The target is an N-acetyltransferase domain-containing protein from Priestia koreensis, and the binder is an antibody Fv, numbered sequentially along each chain. All structures and binding effects here are computed, and only experiments could confirm them.

Target: MKKDKSDEQWIEQVLEEYWGGTTMVTRGVSHHLLQYPAWIAKKGDQPSGVLIYRMEQNECEILLLQSFDKYKGVGTQLLSTFLQSVQHEAERIWLITSNDNLDALRFYQKRHFSLTHVNVGAITRARETKSSIPLTGYYGIPIKDELQLTYDKQ

Starting design: VH: QVQLQESGPGLVKPSQTLSLTCTVSGGYSFFSGLYWSWIRQPPGKGLEWIGVILNEDYTNYSPSLKSRVSISWDTSKNQFSLKLSSVTPADTAVYYCARANRHNYRNLFDYWGQGTMVTVSS VL: QSALTQPPSVSGTPGQSVTISCAGANNDVGGFNYVSWYQQLPGTAPKLMIYKVSTRPSGIPDRFSGSKSGNTASLTISGLQAEDEADYYCASYNIDGQWVFGTGTKLTVL

This is the structural model for those sequences.
């Protein structure tokens, strides 16, 4: 379900705890995540997941997907519900992930997303001005590239 | 709310295998930007990183312990475990489990268990 | 790789500022750019105070600050309070995907 005012404190806590703050950069653009719409998954009255996205003209970007109950498919359910709600408004739905995030690559490609663009070396170049970006990422993979995954509409 | 809790025997004899389990509540994410770590602290001494597990396909261990250590994950129980073989009294320490968070390149330990004392003695 | 070097102890009086250093080798591009600091009160688990050299998690007082110069990171505690008496550890994340802790510093509030 879409977020309301009572959800915002929980979302802020998730962003601070898991994502290091309420700001995210994709493709060189800074996003203040609390200002964007979101879908909230709840188990009873307790939130269990969040999907944050932005809509601009006919373009939709998934900025963040976080869930806390892997065994119940909360992430899959959030994504499915979101796609059903926006697929007729957006001509293109995409997300950006890093080349080391193999779990995201597997998750989205199994759910009708395709790798459509690779910005080779984008993160290597970003590190030149943002030295806090580590050299080594998930699975010991060098963090180098931005990957675009785009939803395959039916 | 993330909580981690260590469990296992407090006394282990030399040459045996030390085996500890960490039970995790509230902290699981299917986009695992999260590593799960064991860290130890000998009495009166500093913290020593033992290793991390991301999932069944990736572990990384301290070079000084690599030959004796394994870390494993049981997704059905939200638990991860430490095995340290051929222990000596030098392995006496408080053992902590901790969550290592890599999201947004933070590479930090944000949640810790309360620690469990393991003594290696005859 | 050896532990990061910290002074064994520092002291200060309430209201003063104290600085704890954390020195490492100059052979890891990411070595000190990913420095984090942990407070350990007696008999308790460590608590994250600072990450990415200078970033403060939500809920940590702004009198705790971090910085880096060359291969040395620093934790500064301004407006020192009695409850700040604890052991403090730095940690870094190296090119091999491994964490290295500092030797630890005991802070005494006089």
């Amino acid at each position: 379900m879409k977020k309301d005012k009572s959800d915002e404190q929980w979302i802020e806590q998730v962003l601070e705890e898991y994502w290091g703050g309420t700001t995210m950069v994709t493709r060189g653009v800074s996003h203040h995540l609390l200002q964007y719409p979101a879908w909230i998954a709840k188990k009873g009255d307790q939130p269990s997941g969040v999907l944050i996205y932005r809509m601009e003209q006919n373009e939709c970007e998934i900025l963040l997907l976080q869930s806390f109950d892997k065994y119940k498919g909360v992430g899959t359910q959030l994504l499915s519900t979101f796609l059903q709600s926006v697929q007729h408004e957006a001509e293109r739905i995409w997300l950006i992930t890093s080349n080391d995030n193999l779990d995201a690559l597997r998750f989205y490609q199994k759910r009708h997303f395709s790798l459509t663009h690779v910005n080779v070396g984008a993160i290597t170049r970003a590190r030149e001005t943002k030295s806090s970006i580590p050299l080594t990422g998930y699975y010991g993979i060098p963090i180098k590239d931005e990957l675009q995954l785009t939803y395959d509409k039916q | 709310q993330v909580q981690l809790q260590e469990s296992g025997p407090g006394l282990v004899k030399p040459s045996q295998t030390l085996s500890l389990t960490c039970t995790v509540s509230g902290g699981y994410s299917f986009f695992s930007g999260l590593y799960w770590s064991w860290i130890r602290q000998p009495p009166g001494k500093g913290l020593e990183w033992i290793g991390v597990i991301l999932n069944e396909d990736y572990t990384n261990y301290s070079p000084s312990l690599k030959s004796r250590v394994s870390i494993s994950w049981d997704t059905s129980k939200n638990q991860f475990s430490l095995k340290l073989s051929s222990v000596t009294p030098a392995d006496t320490a408080v053992y902590y489990c901790a969550r290592a968070n890599r999201h947004n390149y933070r590479n930090l330990f944000d949640y810790w268990g309360q620690g469990t004392m393991v003594t290696v003695s005859s | 790789q050896s532990a990061l070097t910290q002074p064994p102890s520092v002291s200060g009086t309430p209201g003063q500022s104290v600085t704890i250093s954390c020195a490492g080798a100059n052979n890891d591009v990411g070595g000190f750019n990913y420095v984090s600091w942990y407070q350990q009160l007696p008999g308790t688990a460590p608590k994250l105070m600072i990450y990415k050299v200078s970033t403060r998690p939500s809920g940590i007082p702004d009198r705790f600050s971090g910085s880096k110069s060359g291969n040395t990171a620093s934790l500064t505690i301004s407006g020192l309070q009695a409850e700040d008496e604890a052991d403090y550890y730095c940690a870094s994340y190296n090119i091999d995907g491994q964490w290295v802790f500092g030797t630890g510093t005991k802070l005494t509030v006089l």

At the start, the heavy chain's CDR-H3 lies across target Glu17 to Gly20, with Arg99 forming a salt bridge to target Glu17. CDR-H1 reaches the region of target Gln66 and Lys70, while CDR-H2 meets target Tyr139. The light chain follows the target loop from Ser131 to Thr136.

## Step 1: heavy-chain 105

The mutation is heavy-chain tyrosine 105 to leucine, in CDR-H3, where the ring packs against target Ile133, Pro134 and Ile143. The modelled interaction gets stronger, and this becomes the running best. Leucine retains only the Ile133 contact, and heavy-chain Ser29 loses its hydrogen bond to target Gln66. A smaller aliphatic group may suit this hydrophobic patch, though the contacts alone do not explain the gain.

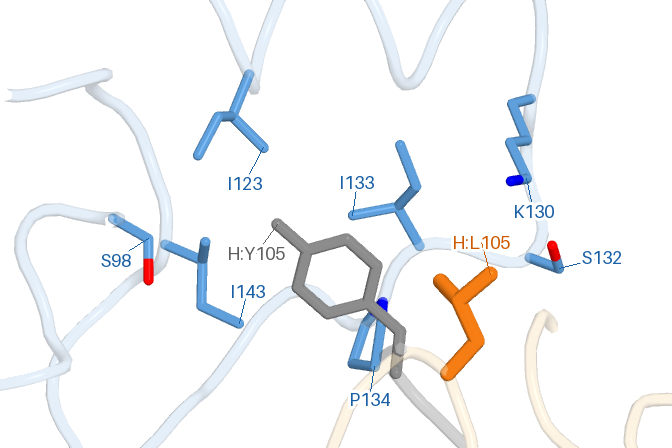
Heavy-chain tyrosine 105 to leucine near target Ile133, Pro134 and Ile143, with the old side chain gray, the new one orange and target residues blue. Here and below, any dashes link polar atoms that lie close in one sampled model; the text counts only contacts that most of the models share.

## Step 2: heavy-chain 29 and 54

Heavy-chain serine 29 goes to glycine and leucine 54 to histidine. The serine grazes target Tyr18 and Gln66, and the leucine rests on target Tyr139. The predicted effect is negative, so both are dropped. No reliable pose emerges; glycine may loosen CDR-H1, or polar histidine may pack less well on the tyrosine.

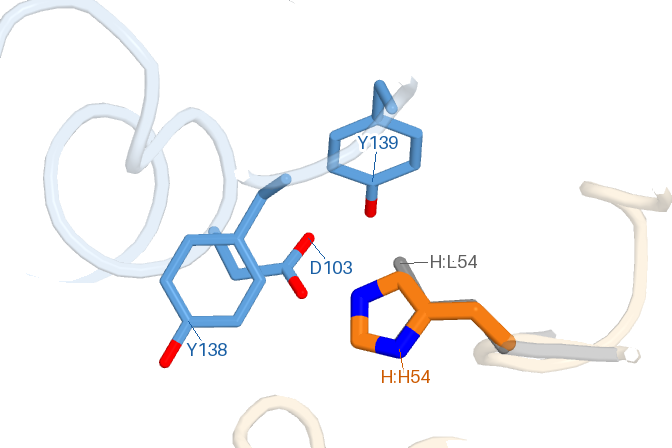
Heavy-chain leucine 54 to histidine, overlaid on the earlier pose, near target Tyr138 and Tyr139.

## Step 3: heavy-chain 29, light-chain 34

This step changes heavy-chain serine 29 to alanine and light-chain tyrosine 34 to serine, the tyrosine now only brushing target Ser132. The pair is predicted to be beneficial and joins the running best. Ala29 makes no lasting contact, but Ser34 packs on target Pro134. Heavy-chain Tyr28 gains hydrogen bonds to target Trp10 and the Pro47 backbone, while heavy-chain Phe30 loses packing. CDR-H1 appears to resettle, though either mutation could drive the gain.

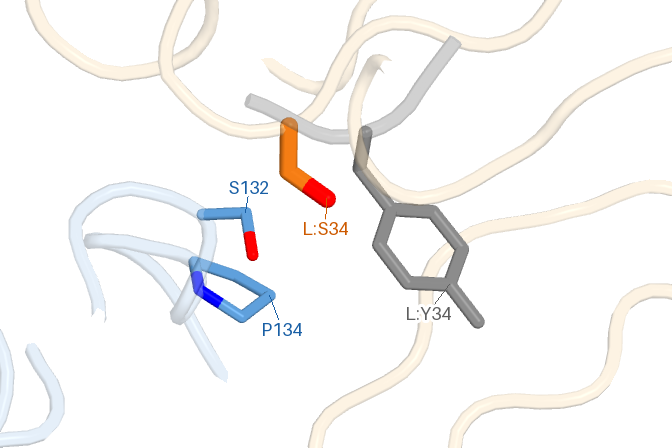
Light-chain tyrosine 34 to serine beside target Ser132 and Pro134.

## Step 4: heavy-chain 34, light-chain 34

Heavy-chain leucine 34, marginally touching target Tyr18, becomes glutamine, and light-chain serine 34, against target Pro134, becomes arginine. The variant is predicted to bind much more weakly and is discarded. Its placement is uncertain, but arginine could crowd the proline, and glutamine could unsettle CDR-H1.

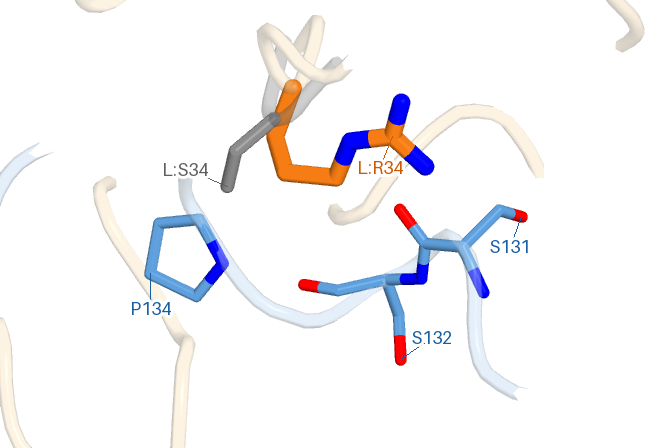
Light-chain serine 34 to arginine near target Ser131, Ser132 and Pro134.

## Step 5: heavy-chain 99, light-chain 95

The mutations are heavy-chain arginine 99 to lysine and light-chain isoleucine 95 to valine. The arginine pairs with target Glu17, while the isoleucine skims target Thr136 and Gly140. The predicted effect is strongly negative, and neither is kept. With no dependable pose, one guess is that lysine preserves the charge but lacks arginine's reach and hydrogen-bonding geometry.

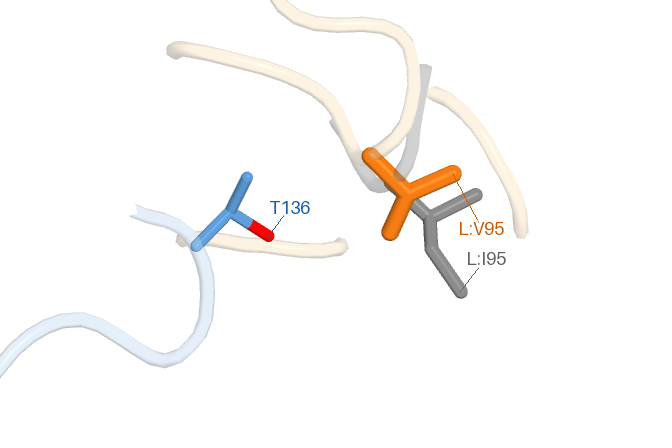
Light-chain isoleucine 95 to valine beside target Thr136.

## Step 6: heavy-chain 35 and 58

Heavy-chain tyrosine 35 changes to leucine and tyrosine 58 to serine. The first packs on target Tyr138 and hydrogen-bonds to the Tyr139 backbone; the second lies against that residue's side chain. The modelled interaction gets far weaker, leaving the running best unchanged. The complex has no trustworthy pose, plausibly because the target's tyrosines lose their aromatic partners.

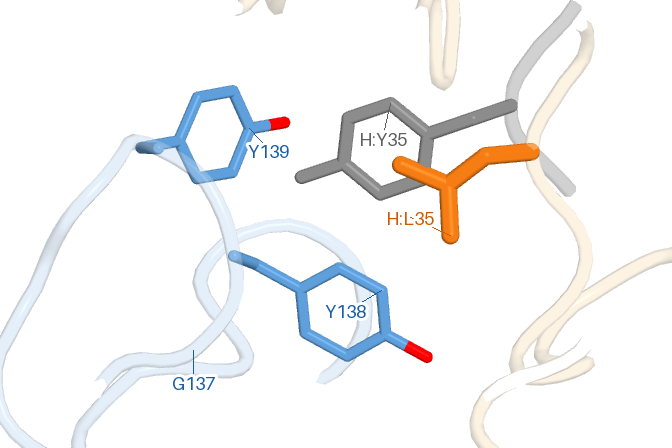
Heavy-chain tyrosine 35 to leucine near target Gly137, Tyr138 and Tyr139.

## Step 7: heavy-chain 31, light-chain 33

Heavy-chain phenylalanine 31, packed on target Tyr18, Gln66 and Phe68, becomes leucine. Light-chain asparagine 33, hydrogen-bonded to the target Ile133 backbone, becomes phenylalanine. Together they are predicted to be highly deleterious and are set aside. The binder cannot be placed reliably. Phenylalanine cannot replace the asparagine's hydrogen bond, which may be the cost, although the mutations are not separated here.

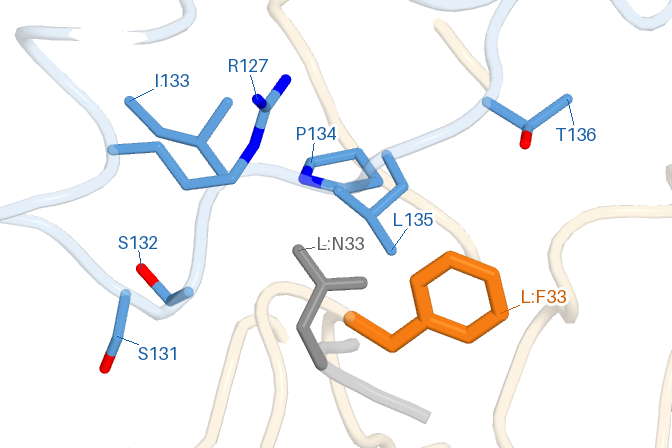
Light-chain asparagine 33 to phenylalanine along the target loop from Ser131 to Thr136.

## Step 8: heavy-chain 101, light-chain 97

Heavy-chain asparagine 101 goes to aspartate and light-chain glycine 97 to arginine. The asparagine lightly touches target Glu17 and Tyr18, and the glycine target Thr136 and Gly140. Predicted binding is much weaker, so the running best stands. No clear pose results; aspartate may repel Glu17, or arginine may not fit where glycine sat.

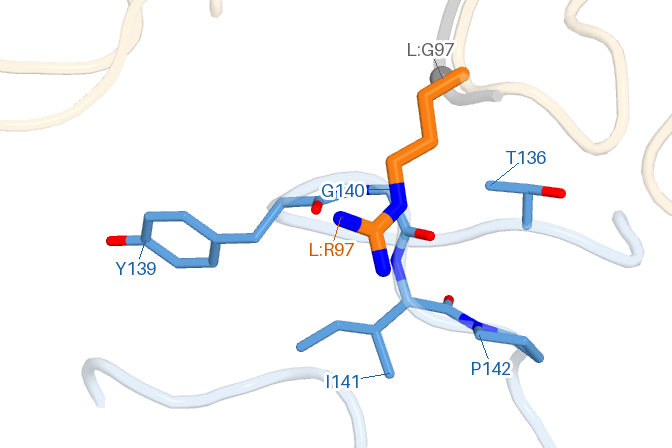
Light-chain glycine 97 to arginine, overlaid on the earlier pose, near target Thr136, Tyr139 and Gly140.

## Step 9: heavy-chain 58

Heavy-chain tyrosine 58 to leucine replaces a ring resting on target Tyr139. The predicted effect is sharply negative, and the tyrosine stays. The pose becomes unreliable after this single mutation, suggesting that hydrophobicity alone cannot substitute for tyrosine's broad, flat surface.

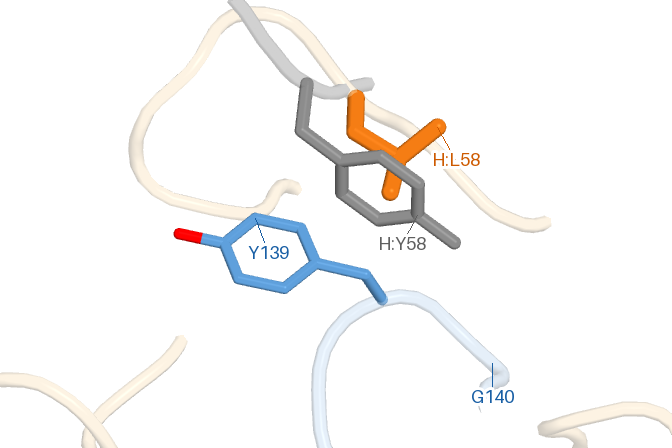
Heavy-chain tyrosine 58 to leucine beside target Tyr139 and Gly140.

## Step 10: heavy-chain 103, light-chain 93

Heavy-chain histidine 103, packed on target Tyr18 and Trp19, becomes arginine. Light-chain tyrosine 93, touching target Thr136 and hydrogen-bonded to the Gly137 backbone, becomes glutamate. This design is predicted to bind more tightly and takes over as the running best. Arg103 keeps the aromatic packing and adds a hydrogen bond to target Gln66, while Glu93 hardly reaches the target. Arginine's length may help, but other hydrogen bonds also shift, and neither mutation is tested alone.

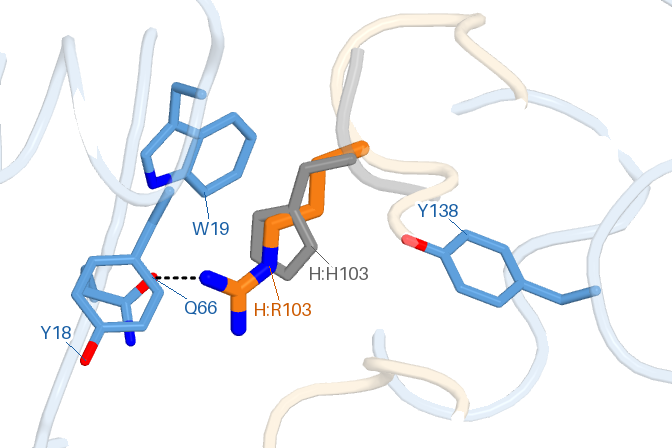
Heavy-chain histidine 103 to arginine among target Tyr18, Trp19 and Gln66.

## Step 11: heavy-chain 29 and 101

The mutations are heavy-chain alanine 29 to serine and asparagine 101 to lysine. Both old residues now meet target Tyr18, the alanine by packing and the asparagine through a hydrogen bond to its backbone. The modelled interaction weakens greatly, and both are rejected. There is no convincing pose. Since the earlier designs accommodate Ser29, losing the compact, neutral amide seems the likelier cause.

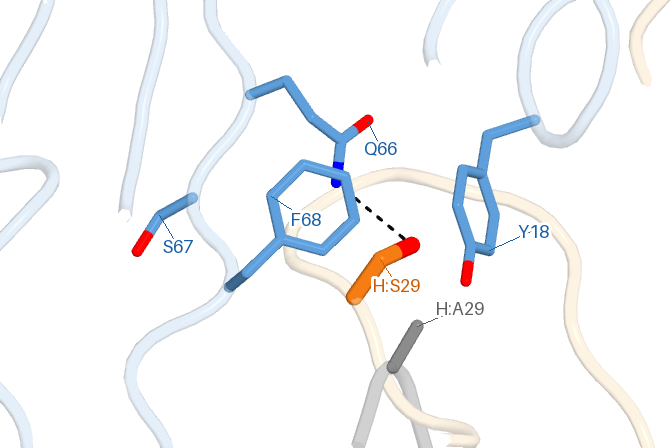
Heavy-chain alanine 29 to serine near target Tyr18, Gln66 and Phe68.

## Step 12: heavy-chain 28 and 58

Heavy-chain tyrosine 28, against target Phe68, changes to lysine, and tyrosine 58, against target Tyr139, changes to asparagine. The combination is predicted to be very deleterious and is not retained. Both replacements still touch the same partners, so the loss probably reflects poorer packing without the rings, consistent with the other mutations at position 58.

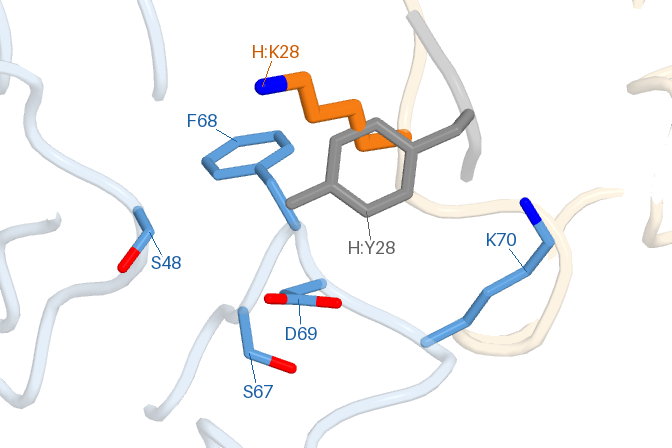
Heavy-chain tyrosine 28 to lysine near target Phe68, Asp69 and Lys70.

## Step 13: heavy-chain 99 and 104

Heavy-chain arginine 99 becomes serine and asparagine 104 becomes lysine. The arginine hydrogen-bonds to the target Glu17 backbone and packs on Tyr18; the asparagine hydrogen-bonds to the backbones of target Trp19 and Thr23. The modelled interaction gets weaker, and the running best holds. Lys104 preserves those bonds and adds packing on target Met24, whereas Ser99 loses steady contact, making the missing arginine the more likely explanation.

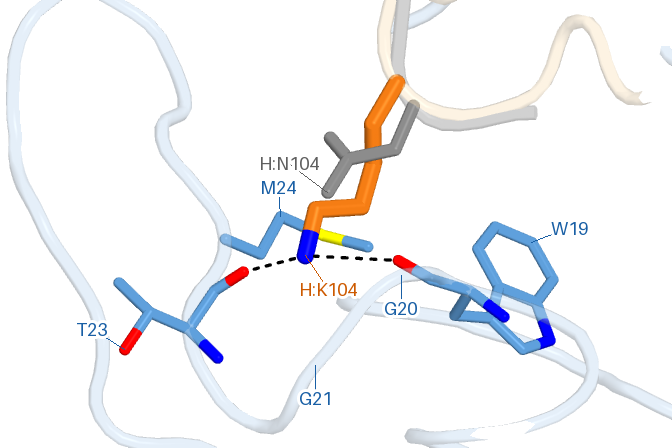
Heavy-chain asparagine 104 to lysine near target Trp19, Thr23 and Met24.

## Step 14: heavy-chain 55 and 111

Heavy-chain asparagine 55, hydrogen-bonded to target Tyr139, goes to leucine, and tyrosine 111, packed on target Glu17, goes to arginine. The variant is predicted to bind more weakly and is left behind. Arg111 forms a salt bridge with Glu17, but Leu55 has no stable contact, and heavy-chain Asn104 loses its bond to target Thr23. The new charge pair apparently cannot offset the losses.

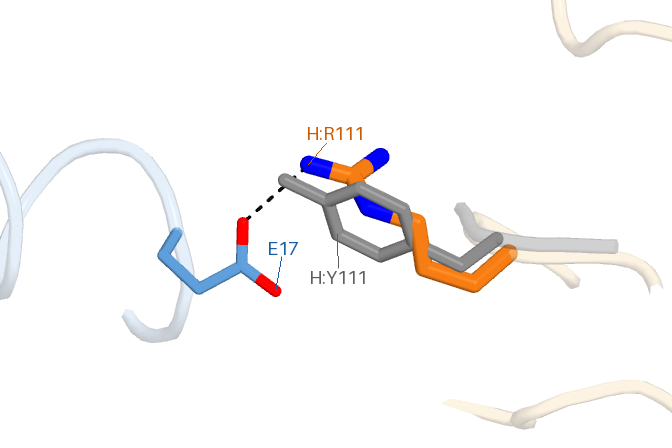
Heavy-chain tyrosine 111 to arginine beside target Glu17.

## Step 15: heavy-chain 30

Heavy-chain phenylalanine 30 to serine alters a residue that by now has no persistent target contact. The mutation is predicted to be neutral and is not carried forward. Ser30 packs on target Tyr18 and hydrogen-bonds to it through its own backbone, while light-chain Lys52 loses a bond to target Ser132. The ring seems dispensable in this setting.

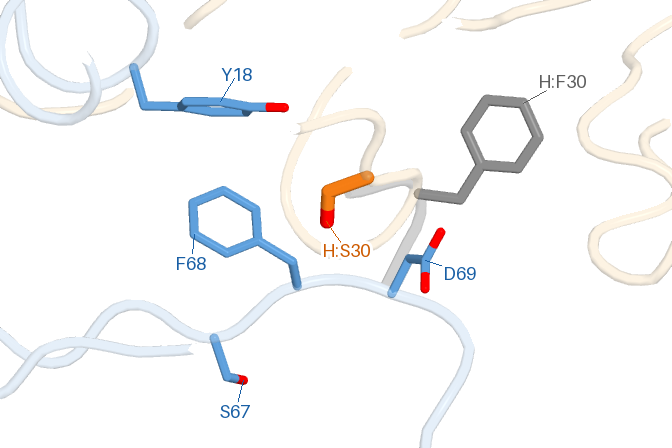
Heavy-chain phenylalanine 30 to serine, with the old binder overlaid on the new pose, near target Tyr18 and Phe68.

## Step 16: heavy-chain 31, light-chain 52

Heavy-chain phenylalanine 31, now without steady contact, changes to leucine. Light-chain lysine 52, which packs on target Ser132 and bonds to it through its own backbone, changes to glutamate. The predicted effect is positive, giving a new running best. Leu31 packs on target Tyr18 and Phe68, Glu52 forms a salt bridge with target Lys130, and heavy-chain Tyr28 regains its bond to target Trp10. Charge complementarity and closer packing may both contribute. Leucine's acceptability here also casts suspicion on light-chain Phe33 in step 7, although the background differs.

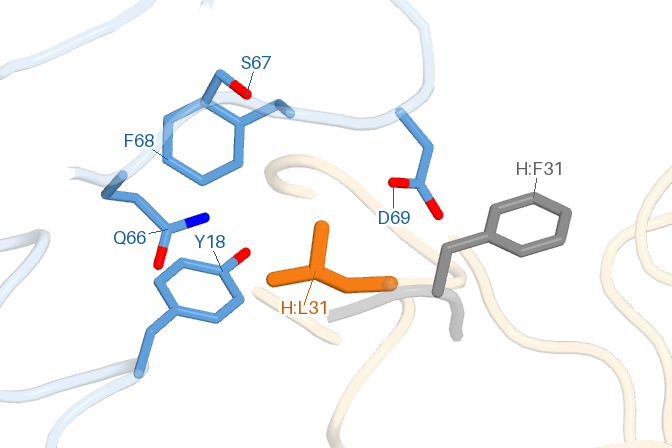
Heavy-chain phenylalanine 31 to leucine, with the old binder overlaid on the new pose, near target Tyr18 and Phe68.

## The resulting design

The best design overall comes from step 16. It carries heavy-chain Ala29, Leu31, Arg103 and Leu105, with light-chain Ser34, Glu52 and Glu93. It has a confidently modelled interface and is predicted to bind much more tightly than the start.

Final design: VH: QVQLQESGPGLVKPSQTLSLTCTVSGGYAFLSGLYWSWIRQPPGKGLEWIGVILNEDYTNYSPSLKSRVSISWDTSKNQFSLKLSSVTPADTAVYYCARANRRNLRNLFDYWGQGTMVTVSS VL: QSALTQPPSVSGTPGQSVTISCAGANNDVGGFNSVSWYQQLPGTAPKLMIYEVSTRPSGIPDRFSGSKSGNTASLTISGLQAEDEADYYCASENIDGQWVFGTGTKLTVL

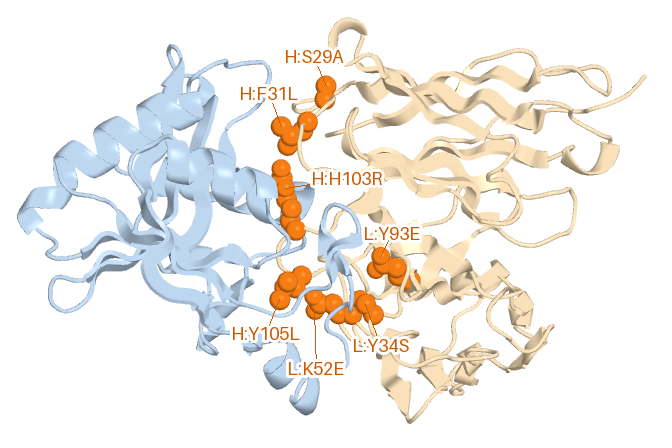
The final complex, with the target pale blue, the binder pale orange and side chains that differ from the start as orange spheres.

## What this target wants

Around target Tyr138 and Tyr139, the predictions favor heavy-chain tyrosines at 35 and especially 58, supported by Leu54 and Asn55. Along target Glu17 to Thr23, they favor hydrogen bonds to the backbone from heavy-chain Arg99, Asn101 and Arg106, with Arg103 spanning target Trp19 and Gln66. Heavy-chain Tyr28 and Leu31 supply packing against target Tyr18 and Phe68.

At the target loop from Lys130 to Pro134 and the nearby isoleucines, the favored designs have an aliphatic residue at heavy-chain 105 and, on the light chain, an amide at 33, a small side chain at 34 and an acid at 52.

The predictions argue against removing the interface tyrosines at heavy-chain 28, 35 and 58, replacing heavy-chain Arg99, charging heavy-chain 101, or putting phenylalanine at light-chain 33 or arginine at light-chain 34 or 97. Among these warnings, only the one for heavy-chain 58 rests on an isolated mutation; the others are inferred from pairs.